# Mutating a nanobody against a winged helix-turn-helix regulator

The starting design is a 125-residue nanobody, modelled against a winged helix-turn-helix transcriptional regulator from Methanolobus vulcani, possibly one domain of it. Nothing here was assayed: all structures and binding effects are model predictions.

Target sequence: MKSTFMEKQFNTFLDALNNETRIKMLKIICENSMHISQIARELNVSVPVVSKHAAILEDANLISRKVFGKSHVLSVKDKNVLSNTVYYNDMVYNEREKYSNIRISEDYSKVYSTIQRLMSA

Starting nanobody: QVQLQESGGGLVQAGGSLRLSCAASGRTSSILVMGWFRKAPGKEREFVAAIILFINNTYYADSVKGRFAFSRDNAKNTVYLQMNSLKPEDTAVYYCVANSGLIDSPYSSGSYDYWGQGTQVTVSS

Numbering is sequential along each chain, with no antibody scheme. The nanobody's CDR loops gather around the target's N-terminal helix. Binder Leu32, Val33, Ile52, Leu102 and Ile103 surround target Met6, while binder Tyr59 and Pro106 rest against target Phe5. Binder Asn57 and Tyr59 hydrogen-bond to target Gln9, and binder Phe54 reaches target Tyr87, Tyr88 and Met91.

Each trial mutates the working design, meaning the best so far, and is compared with it.

## Trial 1: p.Leu53Gly/p.Pro106Ser

Computed against the working design, p.Leu53Gly/p.Pro106Ser is strongly negative for binding. Leu53 in CDR2 has no stable target contact, whereas Pro106 in CDR3 lies against target Phe5. The variant cannot be placed reliably and is dropped. Both mutations may loosen their loops, since glycine adds backbone freedom and serine lacks proline's ring.

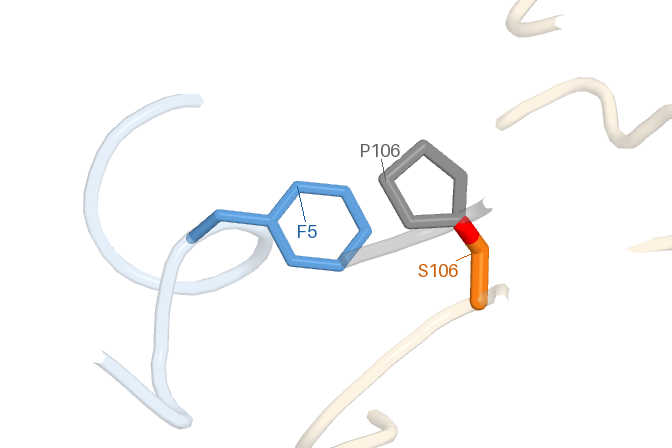
The p.Pro106Ser site beside target Phe5, with the old side chain gray, the new one orange and target residues blue. Throughout, dashed lines are the polar contacts of just the one model drawn; the discussion ignores those that don't recur across predictions.

## Trial 2: p.Asn57Gln/p.Asp104Thr

Given p.Asn57Gln/p.Asp104Thr, the variant is expected to fall short of the working design in binding. Asn57 in CDR2 hydrogen-bonds to target Gln9, and Asp104 in CDR3 only grazes target Thr4 and Phe5. Glutamine's extra carbon could misplace the amide, but the new pose is too uncertain to tell. Neither mutation is kept.

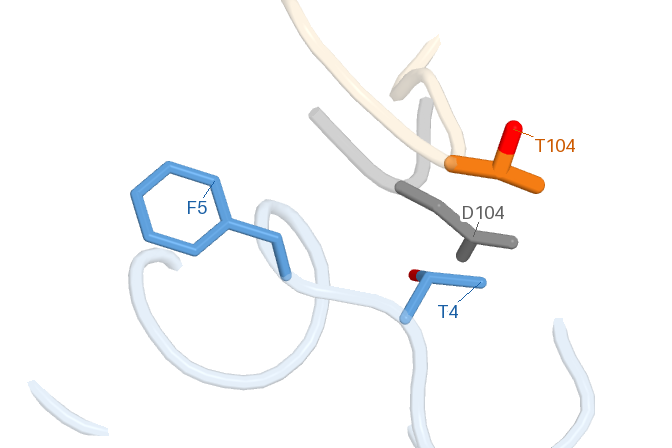
The p.Asp104Thr site with target Thr4 and Phe5.

## Trial 3: p.Ile55Asn/p.Ser100Asp

The predicted binding call for p.Ile55Asn/p.Ser100Asp is a gain. Ile55 in CDR2 lies against target Gln9, Phe10 and Phe13; asparagine instead hydrogen-bonds to Gln9 and makes a backbone hydrogen bond with target Asn61. At CDR3 position 100, a backbone hydrogen bond moves from target Tyr99 to Lys98.

Nearby, binder Phe54 gains target Met6 and Gln9, and binder Asn57 bonds to Asn61, although binder Ile52 leaves Gln9 and binder Asn56 loses its bond to target Asp78. An amide plausibly suits this polar edge, but the credit belongs to the pair. Both mutations enter the working design.

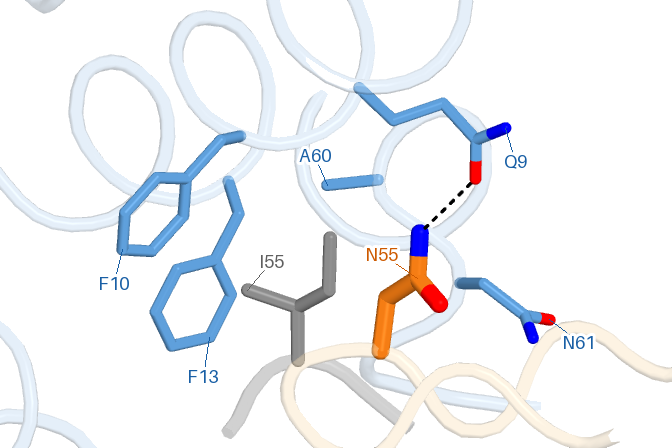
The p.Ile55Asn site with target Gln9, Phe10, Phe13, Ala60 and Asn61.

## Trial 4: p.Tyr59Ile/p.Leu102Tyr

Modelled binding is far poorer with p.Tyr59Ile/p.Leu102Tyr. Tyr59 in CDR2 covers target Phe5 and hydrogen-bonds to Gln9, a bond isoleucine's side chain cannot make. Leu102 in CDR3 nestles among target Met6, Glu7, Phe10, Tyr99 and Ile102, where tyrosine may be too bulky. No dependable pose emerges, and the pair is discarded.

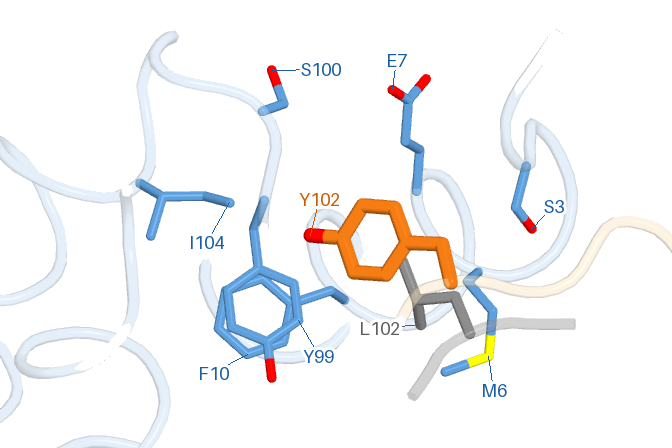
The p.Leu102Tyr site with target residues including Met6, Glu7, Phe10 and Tyr99.

## Trial 5: p.Asn56Lys/p.Tyr59Lys

With p.Asn56Lys/p.Tyr59Lys, the variant is expected to bind less well than the working design. In CDR2, Asn56 only brushes target Asn61 and Asp78, while Lys56 forms a salt bridge with Asp78. Lys59 still meets target Phe5 but lacks tyrosine's bond to Gln9. Binder Leu32 and Phe54 also lose target Met6. These losses seem to outweigh the salt bridge and the contacts gained elsewhere, and neither lysine stays.

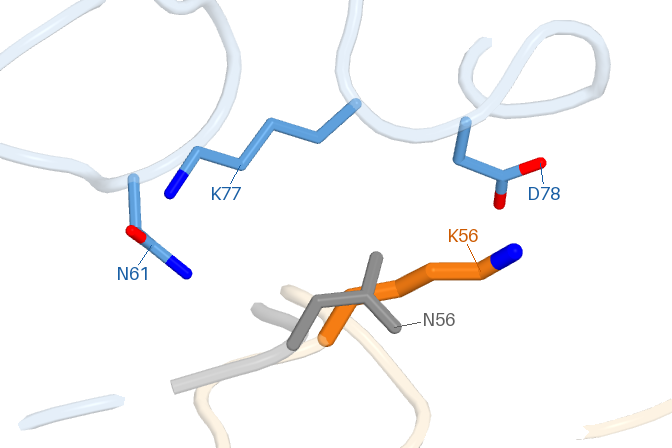
The p.Asn56Lys site with target Asn61, Lys77 and Asp78.

## Trial 6: p.Leu53Val/p.Asn56His

The model calls p.Leu53Val/p.Asn56His a gain in binding. Both sit in CDR2. Valine, like leucine, only skims target Tyr88, but His56 settles against target Lys77, replacing asparagine's marginal contacts. Its ring may offer a useful surface to lysine's long side chain, though neither mutation is tested alone. Binder Leu102 gains target Met91, while binder Ser29 and Asn57 lose bonds to target Tyr87 and Asn61, respectively. Both mutations are carried forward.

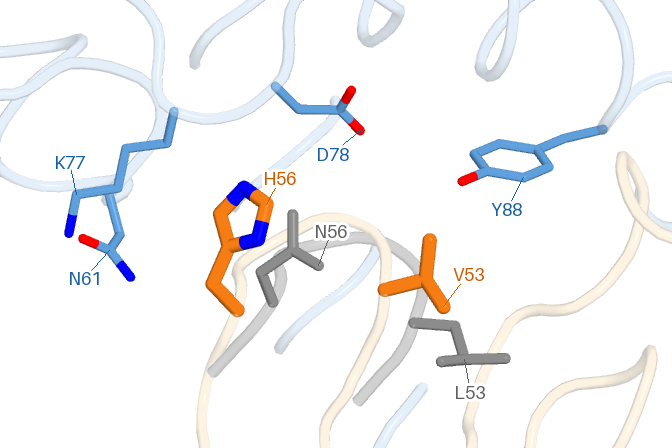
The p.Leu53Val/p.Asn56His sites with target Asn61, Lys77, Asp78 and Tyr88.

## Trial 7: p.Asn55Ile/p.Leu102Phe

Computed against the working design, p.Asn55Ile/p.Leu102Phe is sharply negative for binding. Restoring Ile55 exchanges the hydrogen bonds to target Gln9 and Asn61 for contact with Gln9, Phe10 and Phe13. Phe102 keeps target Met6, Phe10 and Tyr99 and adds Ile102, but loses Glu7, Met91 and the backbone bond to Tyr99. The pose shifts, and binder Phe54 leaves Met6 and Gln9. Added hydrophobic bulk apparently cannot replace the earlier fit, and the pair is dropped.

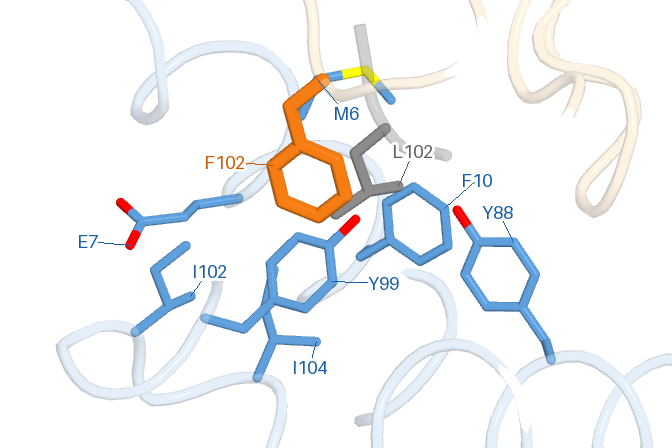
The p.Leu102Phe site with target residues including Met6, Phe10, Tyr99 and Ile102.

## Trial 8: p.Asn55Val/p.Pro106Tyr

Given p.Asn55Val/p.Pro106Tyr, binding is expected to fall well short of the working design. Valine removes the amide facing target Gln9, and tyrosine replaces the compact proline beside target Phe5. Either could be costly, but without a trustworthy pose the cause stays open. Neither is retained.

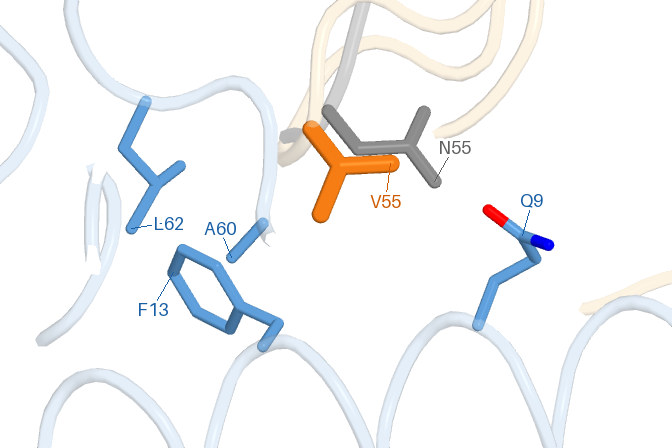
The p.Asn55Val site with target Gln9, Phe13, Ala60 and Leu62.

## Trial 9: p.Leu32Gly/p.Asn55Trp

The predicted call for p.Leu32Gly/p.Asn55Trp is a large loss of binding. Glycine removes the CDR1 side chain lying against target Tyr88 and Met91, while tryptophan puts a large ring where asparagine bonds to target Gln9 and Asn61. A gap and crowding are both plausible, but the model finds no convincing placement. The working design stands.

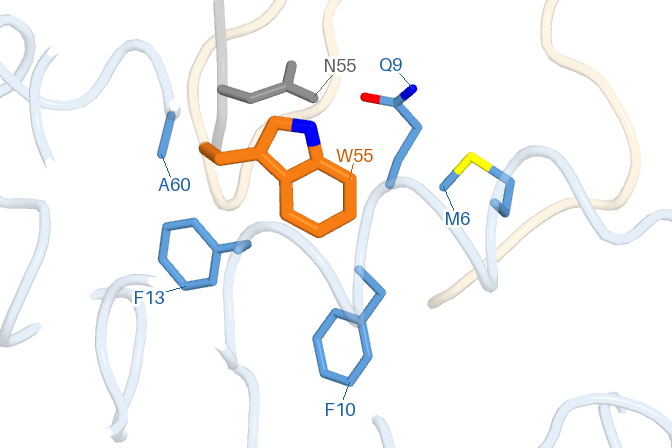
The p.Asn55Trp site with target Met6, Gln9, Phe10, Phe13 and Ala60.

## Trial 10: p.Ser29Arg/p.Ile31Leu

Computed against the working design, p.Ser29Arg/p.Ile31Leu is positive for binding. In CDR1, Arg29 contacts target Tyr87 as serine does, and Leu31, like isoleucine, only grazes target Tyr88. Arginine can lie broadly across an aromatic ring, which might help, but the unchanged contacts do not explain the result. Both mutations join the working design.

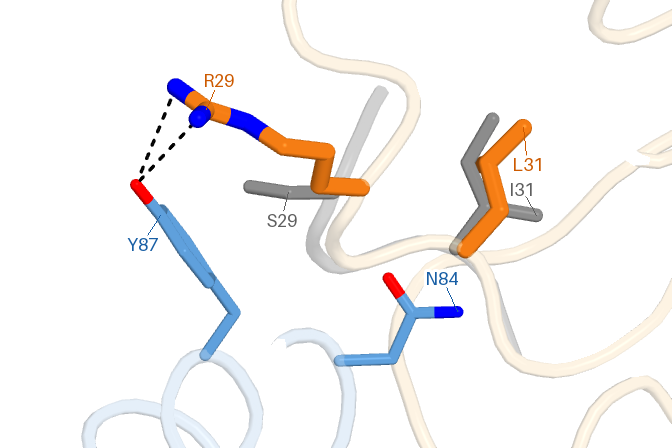
The p.Ser29Arg/p.Ile31Leu sites with target Asn84 and Tyr87.

## Trial 11: p.Ser30Lys/p.Asn99Ser

With p.Ser30Lys/p.Asn99Ser, expected binding falls far below that of the working design. Ser30 in CDR1 skims target Tyr87 and Tyr88; lysine reaches target Met91 and forms a salt bridge with Glu95. CDR3 position 99 has no lasting target contact either way. Binder Leu32 and Val33 gain target Met6, but binder Leu102 loses Met91, and framework Arg72 loses its salt bridge with target Asp78. Asn99 may support the loop's shape. The pair is discarded.

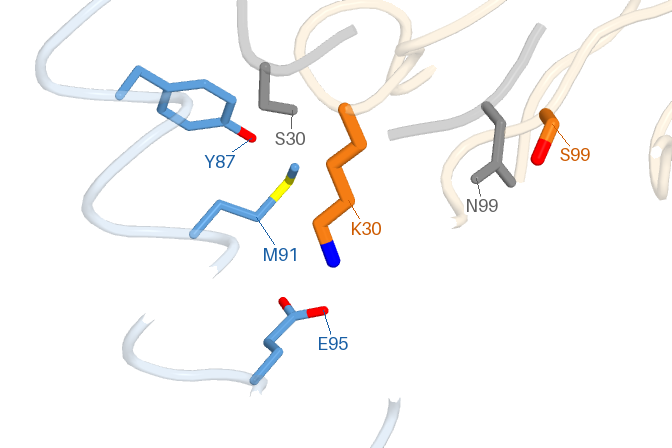
The p.Ser30Lys/p.Asn99Ser sites with target Tyr87, Met91 and Glu95.

## Trial 12: p.Ser30Lys/p.Ser111Glu

The modelled binding call for p.Ser30Lys/p.Ser111Glu is a large loss. Lys30 now rests against target Tyr87, which serine only brushes, and binder Leu102 gains target Ile102. CDR3 position 111 has no stable target contact before or after. The contacts leave the loss unexplained, and neither mutation is kept.

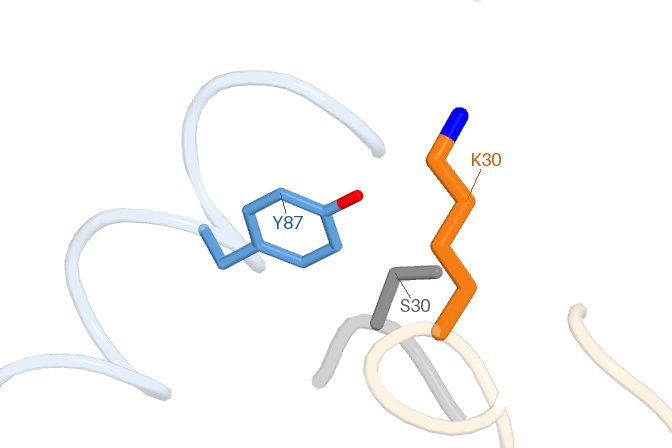
The p.Ser30Lys site with target Tyr87.

## Trial 13: p.Ser30Lys/p.Thr58Ile

Computed against the working design, p.Ser30Lys/p.Thr58Ile is roughly flat for binding. Lys30 only grazes target Tyr87 and Asp90, and CDR2 position 58 makes no persistent contact with either side chain. Lysine thus looks tolerable, hinting that its partners drive the preceding two losses, unless Ile58 masks a cost. The working design is unchanged.

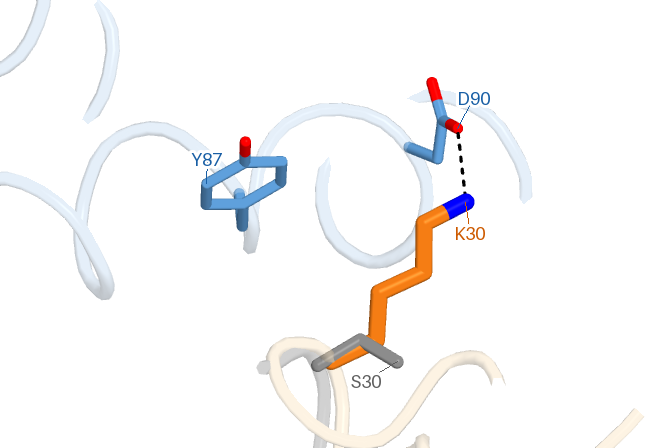
The p.Ser30Lys site with target Tyr87 and Asp90.

## Trial 14: p.Leu32Phe/p.Asn55Ile

Given p.Leu32Phe/p.Asn55Ile, the variant is expected to bind far less well than the working design. Phenylalanine may crowd leucine's place against target Tyr88 and Met91, and isoleucine again removes the amide facing target Gln9. The pose is unreliable, so neither explanation can be checked. Both mutations are dropped.

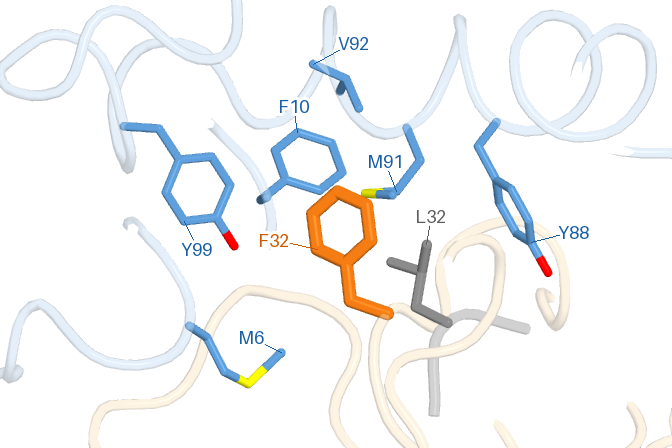
The p.Leu32Phe site with target residues including Met6, Phe10, Tyr88 and Met91.

## Trial 15: p.Asp100Ser/p.Leu102Glu

The predicted call for p.Asp100Ser/p.Leu102Glu is a steep loss of binding. In CDR3, Asp100 by now only brushes target Met91, and serine restores the backbone bond to target Tyr99. Glu102 gives up leucine's contacts with target Phe10, Met91 and Tyr99, instead hydrogen-bonding to Thr4 and the backbone of Phe5, Met6 and Glu7. Binder Arg72 also loses its salt bridge. The new bonds probably cannot repay the lost hydrophobic contact, and the pair is not kept.

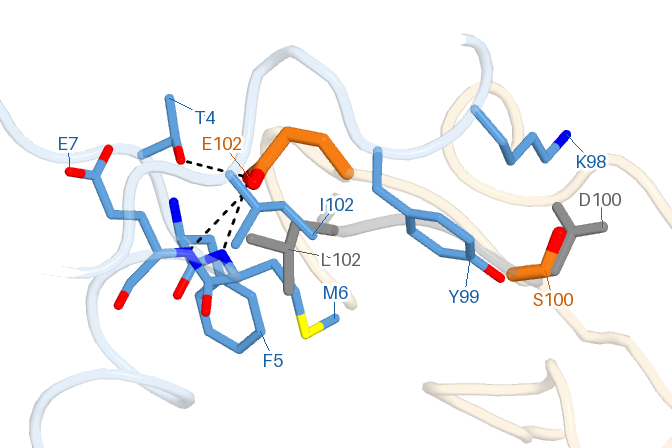
The p.Asp100Ser/p.Leu102Glu sites, with the old binder laid onto the new pose, near target Thr4, Phe5, Met6, Glu7 and Tyr99.

## The resulting design

The best design comes from trial 10 and carries p.Ser29Arg/p.Ile31Leu/p.Leu53Val/p.Ile55Asn/p.Asn56His/p.Ser100Asp. It is predicted to bind far better than the start, with a confidently modelled interface.

Final nanobody: QVQLQESGGGLVQAGGSLRLSCAASGRTRSLLVMGWFRKAPGKEREFVAAIIVFNHNTYYADSVKGRFAFSRDNAKNTVYLQMNSLKPEDTAVYYCVANDGLIDSPYSSGSYDYWGQGTQVTVSS

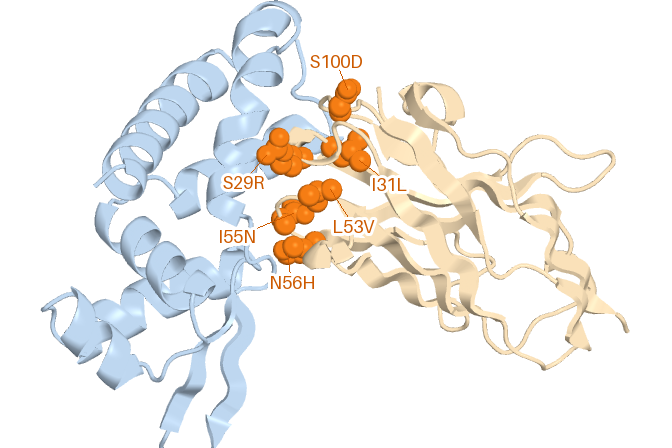
The final complex, with the target pale blue, the binder pale orange and side chains that differ from the start as orange spheres.

## What this target wants

The predictions favor hydrophobic cover for the target's Phe5, Met6, Phe10 and Phe13, supplied by binder Ile52, Phe54, Leu102, Ile103 and Pro106. Leucine's moderate size appears to suit binder position 102, and also position 32 against target Tyr88 and Met91.

Target Gln9 favors polar partners: binder Asn55, Asn57 and Tyr59, with Asn55 also bonding to target Asn61 and Tyr59 covering Phe5. At the rim, binder Arg29 meets target Tyr87, binder His56 meets target Lys77, and framework Arg72 and Asn74 engage target Asp78.

The predictions disfavor hydrophobic residues at binder position 55, aromatic or acidic ones at 102, glycine or phenylalanine at 32, and replacing Tyr59 or Pro106. New salt bridges do not guarantee a predicted gain, and positions without target contact are not necessarily free to change. Because every trial pairs mutations, each single-position preference remains an inference.